The target was the DUF7882 domain-containing protein from Agromyces tardus.

Target sequence: MGTLHIGQEATVDLDDDLLEHVFAVVVAKLRRTETMLLTWADPATRYHQFLIPPGTSVRAEADNQRSEPLDRAWLESLMVAASSNTGLSLDMADLNRHTPVIPTARGRSIRKPVRPTAAAA

Starting minibinder sequence: GKRVFEYDFSDPNSLKSLFRFFLQAYAGLDDAKELVKAYKDIVKDFGFNPDEEKEFEKYFRDFLKKKGFKDFEDYFKQ

Predicted starting complex, target first:
């Protein structure tokens, strides 16, 4: 749905929700002058590993209005991954989304299915 | 249309884009106290310097006013 551009070299198609969370995490790392590893697989069975150095420009193009705030727990989980030696895997982030839960009847929630769209256009 | 957000250390205009990103990211909260807490967390987590923080605060205060909040100054002092 949306598109993440990292420098002039990497472009990844992501749904808006994943896109905006990843954008926040990447920018946080860049403002701390930290390097991070970003990984994803495309449908053509290519596995991409992109090491993002400080000073890299980032652009996010989101298609839809946002109705829910960013999920703090999900952001924290993504920050942990981004700080790890194995890097932030967009495929794992997509599979392990944290859906906000309203704590009323013991945290009843339905994990929101997110279409796996990490493939490049 | 599309919502476009950018970040580039060398372009001062990307800071405004980053502010807009955060305002939109939390636009769904209806509680001024929670919004100001989110603002403070953003400033801390993204390492804004004092000039950047002052500029973001101006945008954030305007955003709170546009949402209809009127008495939110005490939340900034906490």
């Amino acid at each position: 749905m949306g598109t993440l551009h990292i420098g002039q070299e990497a472009t990844v198609d992501l749904d808006d929700d994943l896109l905006e969370h990843v954008f926040a995490v990447v920018v946080a790392k860049l403002r701390r002058t930290e390097t991070m590893l970003l990984t994803w697989a495309d449908p053509a069975t290519r596995y991409h590993q992109f090491l993002i150095p400080p000073g890299t420009s980032v652009r996010a193009e989101a298609d839809n209005q946002r109705s829910e705030p960013l999920d703090r727990a999900w952001l924290e989980s993504l920050m942990v991954a981004a700080s790890s030696n194995t890097g932030l895997s967009l495929d794992m982030a997509d599979l392990n989304r944290h859906t906000p839960v309203i704590p009323t009847a013991r945290g009843r929630s339905i994990r929101k299915p997110v279409r796996p769209t990490a493939a490049a256009a | 249309g599309k919502r476009v957000f950018e970040y580039d250390f060398s372009d001062p205009n990307s800071l405004k884009s980053l502010f807009r990103f955060f305002l939109q990211a939390y636009a769904g909260l209806d509680d001024a106290k929670e919004l100001v807490k989110a603002y403070k967390d953003i400033v801390k987590d993204f390492g804004f310097n004092p000039d950047e923080e002052k500029e973001f605060e101006k945008y954030f205060r305007d955003f709170l006013k546009k949402k209809g909040f009127k008495d939110f100054e005490d939340y900034f002092k906490q």

All structures and effects described here were predicted by computer, and none was confirmed by experiment.

The first mutant, Phe21His, weakened predicted binding. In the binder's first helix, Phe21 had nestled against the target's Glu20, Phe23, Ala24 and Leu70. Histidine traded that packing for a hydrogen bond to Glu20, probably a poor exchange on such a nonpolar patch. The starting design remained the baseline.

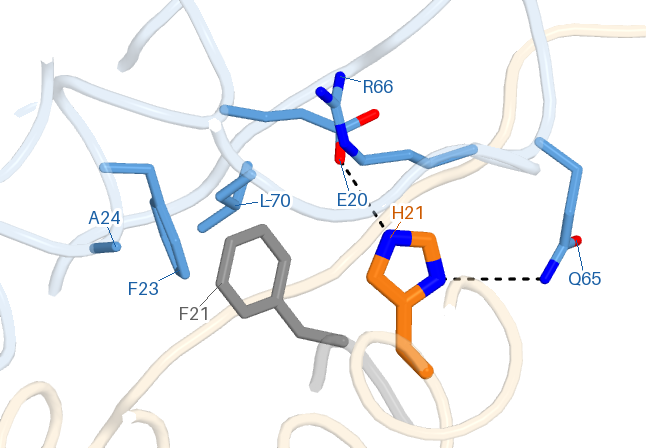
Phe21His, with the old side chain in gray, the new one in orange and target residues including Glu20, Phe23, Ala24 and Leu70 in blue. The close-ups each come from a single predicted structure, whose polar contacts are dashed; the description keeps to bonds found in a majority of the models.

With Gly28Pro, computed binding went up. The glycine, in a binder loop, had only grazed the target's Ser67, whereas proline lay against the whole stretch from Arg66 to Pro69. Its ring offered more surface and may also have stiffened the loop. This mutant became the baseline.

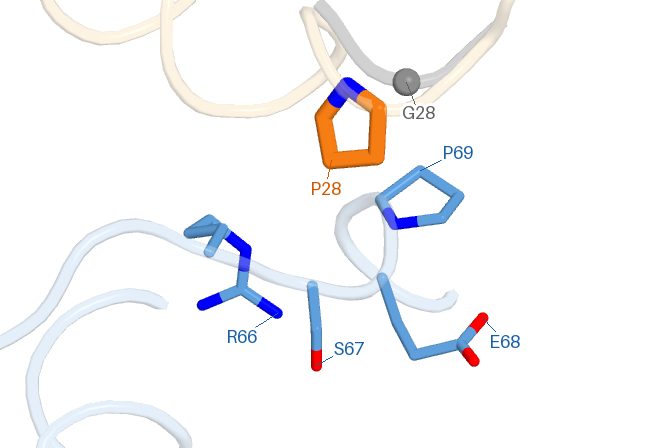
Gly28Pro beside the target's Arg66, Ser67, Glu68 and Pro69.

Tyr7Trp + Asp41Asn was predicted to bind more tightly, and both substitutions were kept. On the binder's strand, tryptophan gave up tyrosine's hydrogen bond to target Arg31 but added Leu30 to the packing against Val27 and Arg31. In the second helix, asparagine still touched target Arg72, without aspartate's salt bridge. Either change could have been responsible.

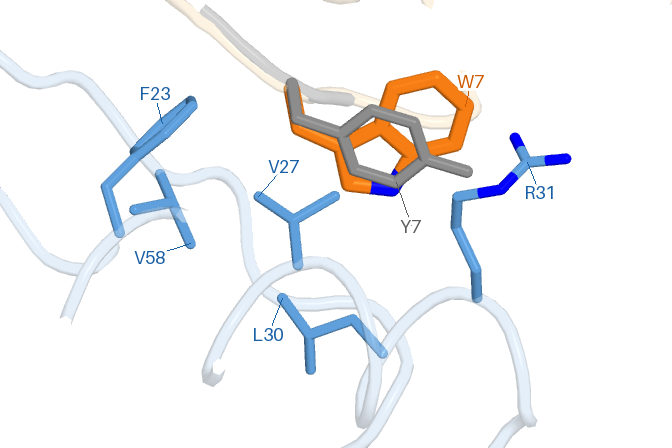
Tyr7Trp among the target's Phe23, Val27, Leu30, Arg31 and Val58.

Lys2Glu made predicted binding far weaker and was discarded. The lysine, near the binder's N-terminus, had only brushed the target's Ala62 and Asp63, yet the mutant could not be placed reliably. Repulsion between the new glutamate and Asp63 is one possible reason.

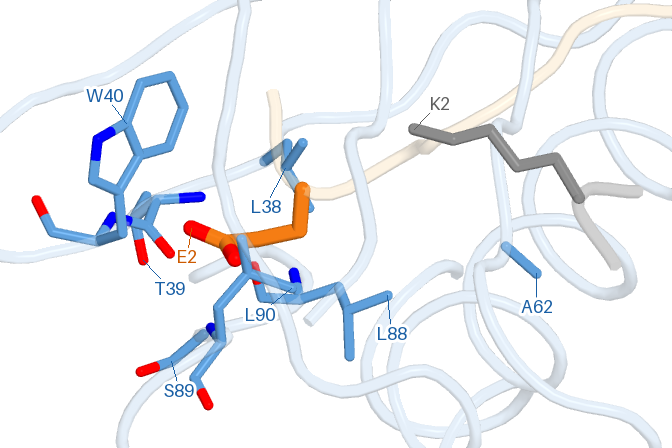
Lys2Glu laid onto the baseline's pose, with target residues including Trp40, Ala62 and Leu88.

Computed binding went down with Pro28His, so proline stayed. Histidine still met the target's Ser67, Glu68 and Pro69 but missed Arg66. Nearby, binder Ala25 lost its backbone hydrogen bond to target Leu70, and binder Tyr26 and Leu29 lost some packing, suggesting that proline had helped position its neighbors.

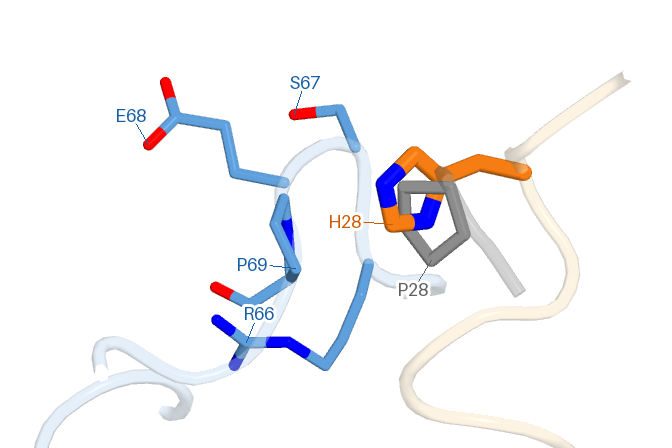
Pro28His alongside the target loop from Arg66 to Pro69.

Val4Pro + Asp45Phe + Phe46His + Phe48His was computed to be highly unfavorable and was dropped, with no dependable model of the complex. In the baseline, Val4 had rested on target Arg59 and Glu61, Asp45 had formed a salt bridge with target Arg72, Phe46 had covered target Ala24 and Ala28, and Phe48 had leaned on target Arg31. Proline may have distorted the strand while the other changes removed charge and nonpolar surface, but their effects could not be separated.

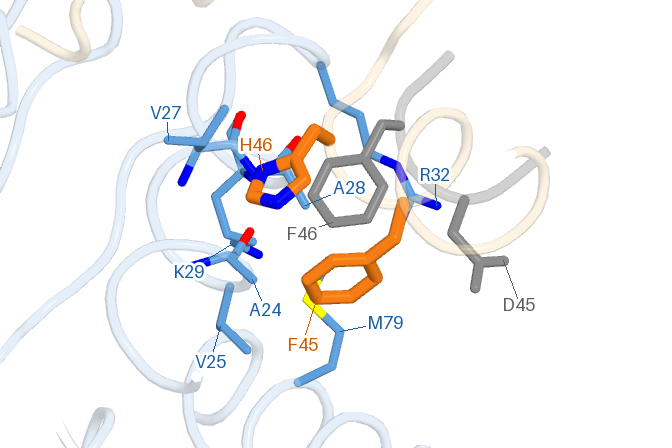
Phe46His and Asp45Phe laid onto the baseline's pose, near the target's Ala24, Val27, Ala28 and Arg32.

Leu18Val + Phe21Ile + Pro28Leu + Phe48Tyr was predicted to bind much more weakly, and the baseline stood. Binder Leu18 had touched target Val27, while Phe21, Pro28 and Phe48 had covered the target's Phe23 patch, Arg66 loop and Arg31, respectively. Valine and isoleucine, which branch close to the backbone, may have suited the first helix poorly, though the mutant's placement was too uncertain to tell.

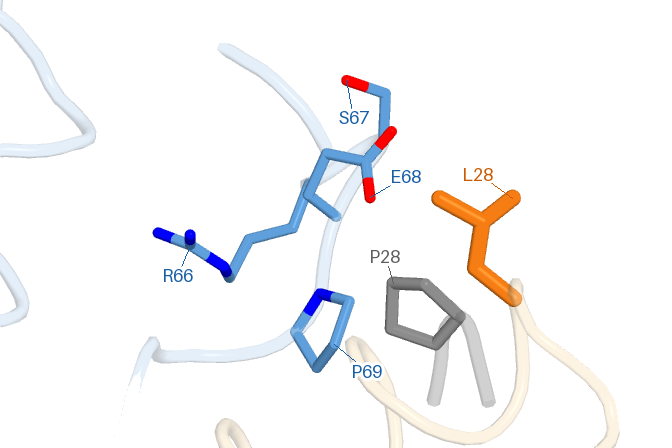
Pro28Leu superimposed on the baseline's pose, beside target residues Arg66 to Pro69.

Glu6Asp sent computed binding sharply down and was not kept. From the binder's strand, glutamate had lain along target Arg59 and formed a salt bridge with it. Aspartate has the same charge but is a carbon shorter, so reach may have mattered, although no trustworthy structure emerged to show this.

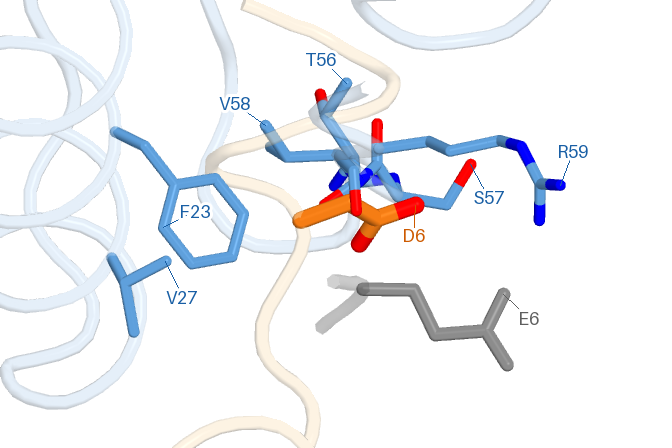
Glu6Asp laid onto the baseline's pose, with target residues including Ser57, Val58 and Arg59.

Predicted binding was stronger for Phe5Tyr + Phe9Pro + Gln24Asp + Gly47Ala, which became the baseline. Tyr5 preserved the packing on target Phe23 and the backbone hydrogen bond with Ala60. Pro9 sat against target Gly55 and Thr56, whereas phenylalanine had met Leu30, and Asp24, like glutamine, hardly reached target Arg66. Ala47 gained a backbone hydrogen bond to target Arg31, and its neighbor Phe46 picked up target Val27. No single substitution could be credited.

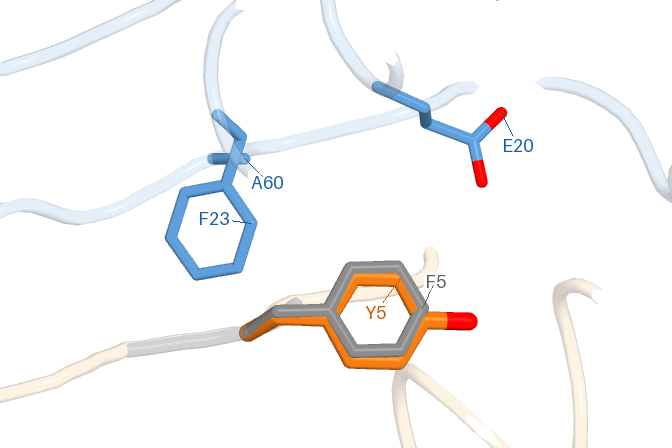
Phe5Tyr near the target's Glu20, Phe23 and Ala60.

Val4Tyr left computed binding about where it was. Valine had contacted both Arg59 and Glu61 on the target's strand, while tyrosine contacted only Glu61. The larger ring apparently offered no net benefit, and valine was retained.

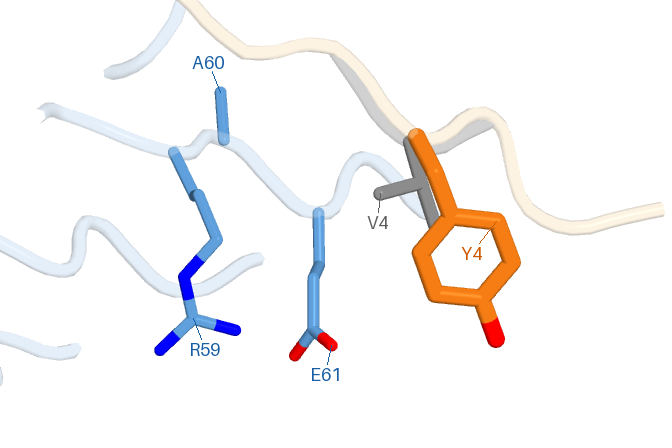
Val4Tyr opposite the target's Arg59, Ala60 and Glu61.

Gly1Ser + Lys2Arg made little difference to predicted binding and was not adopted. The binder's first residue stayed at the fringe of the interface. Arginine kept the salt bridge that lysine made with target Asp63 in this baseline and added one with Glu61, but the extra pairing brought no evident gain.

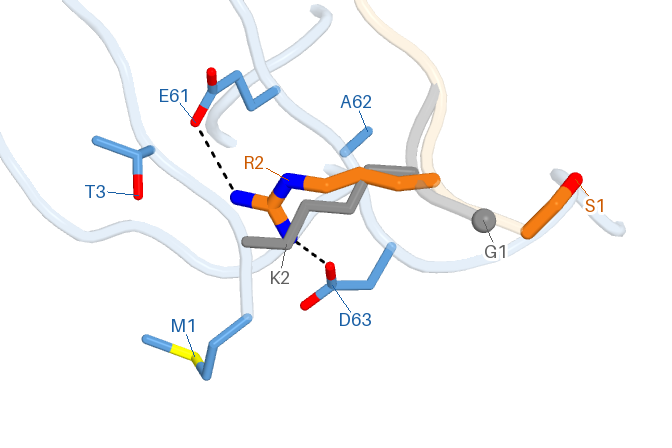
Lys2Arg and Gly1Ser with target residues including Glu61, Ala62 and Asp63.

For Asp8Tyr + Leu29Asp, computed binding fell steeply, and both loop substitutions were set aside. Tyrosine touched target Ser57 as aspartate had, but Asp29 lost leucine's contact with target Pro69. Binder Trp7 also came away from target Val27 and Leu30, so the cost may have spread beyond the substituted sites.

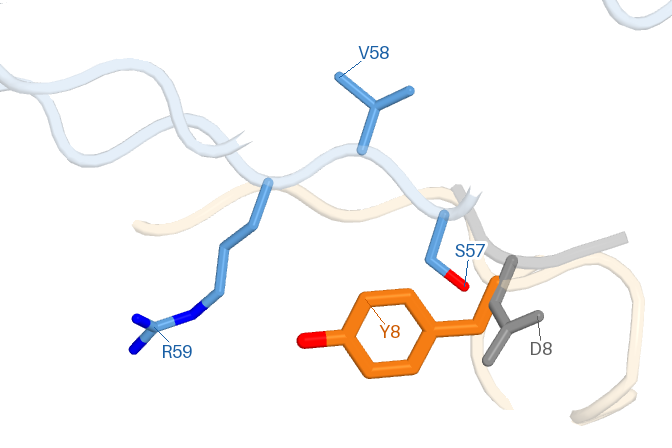
Asp8Tyr next to the target's Ser57, Val58 and Arg59.

Lys44Arg + Ala47Tyr was computed to be roughly neutral, leaving the baseline in place. Lys44 had skimmed target Arg32, and arginine found no lasting partner. In the following loop, Tyr47 retained the backbone hydrogen bond to target Arg31 and added packing on Arg32, to no clear overall effect.

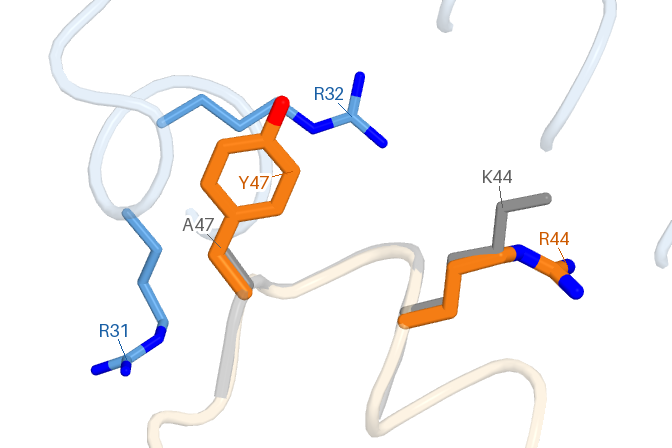
Ala47Tyr and Lys44Arg by the target's Arg31 and Arg32.

The reversion Trp7Tyr was predicted to bind about as tightly as the baseline, which kept its tryptophan. Both rings packed against the target's Val27, Leu30 and Arg31, and tyrosine also hydrogen-bonded to Arg31. This hinted that Asp41Asn had contributed to the earlier gain, although the surrounding sequence had since changed.

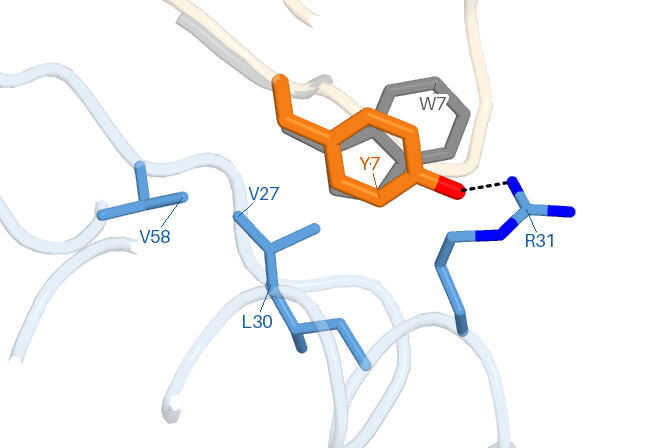
Trp7Tyr among the target's Val27, Leu30, Arg31 and Val58.

Phe21Leu + Glu52Lys gave far weaker predicted binding and was rejected, with no convincing bound arrangement. Leucine removed the aromatic ring from the patch around target Phe23. In the binder's third helix, lysine put a positive charge where glutamate had paired with target Arg31. Lost packing, repulsion or both could explain the drop.

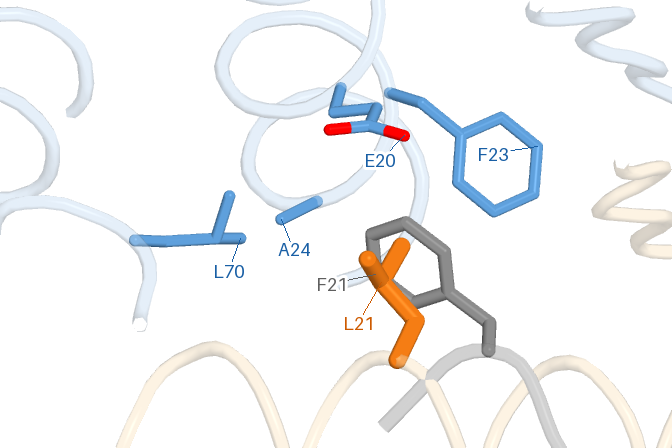
Phe21Leu laid onto the baseline's pose, with the target's Glu20, Phe23, Ala24 and Leu70.

Ala25Asp was computed to be unfavorable. In the binder's first helix, alanine had tucked against target Leu70 with a hydrogen bond between their backbones. Aspartate still touched Leu70, bonded to its backbone and gained a salt bridge with target Arg72. However, binder Tyr26 lost target Pro69 and Leu70, and binder Pro28 lost target Arg66, suggesting that the larger, charged side chain had displaced its neighbors.

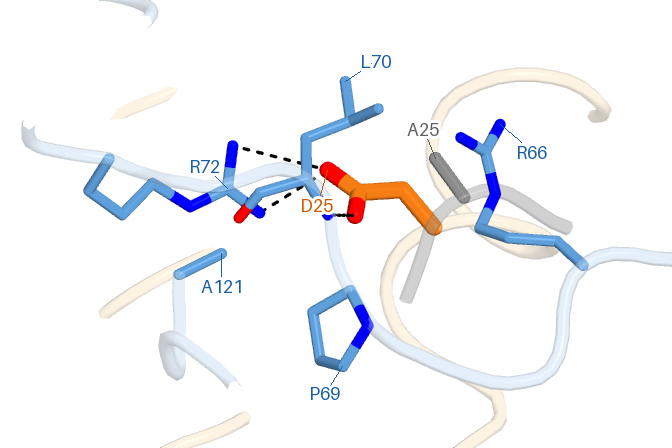
Ala25Asp near the target's Arg66, Pro69, Leu70 and Arg72.

The best design carried Phe5Tyr + Tyr7Trp + Phe9Pro + Gln24Asp + Gly28Pro + Asp41Asn + Gly47Ala. It was predicted to bind far more tightly than the start, with a confidently modelled interface.

Final sequence: GKRVYEWDPSDPNSLKSLFRFFLDAYAPLDDAKELVKAYKNIVKDFAFNPDEEKEFEKYFRDFLKKKGFKDFEDYFKQ

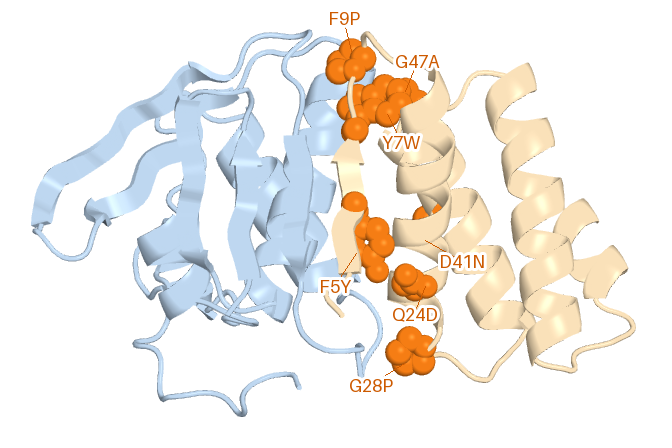
The final complex, with the target in pale blue, the binder in pale orange and side chains that differ from the start as orange spheres.

Overall, the predictions favored a binder strand, positions 3 to 7, paired with the target's strand from Val58 to Ala62. Along it, they favored glutamate over aspartate at 6 and accepted valine or tyrosine at 4, phenylalanine or tyrosine at 5, and tyrosine or tryptophan at 7. Just before it, position 2 suited a positive charge near target Asp63. Binder Arg3 paired with target Glu20 but was never varied.

Elsewhere on the binder, they favored phenylalanine at 21 for the nonpolar patch around target Phe23, a small alanine at 25 against target Leu70, and proline at 28 along the adjoining target loop. Nonpolar Leu18, Leu29, Phe46 and Phe48 and acidic Asp45 and Glu52 also looked worth preserving, though they were changed only in combinations. The clearest things to avoid were glutamate at 2, aspartate at 6 or 25, and histidine at 21 or 28. A new hydrogen bond or salt bridge did not improve predicted binding when it came at the expense of existing packing.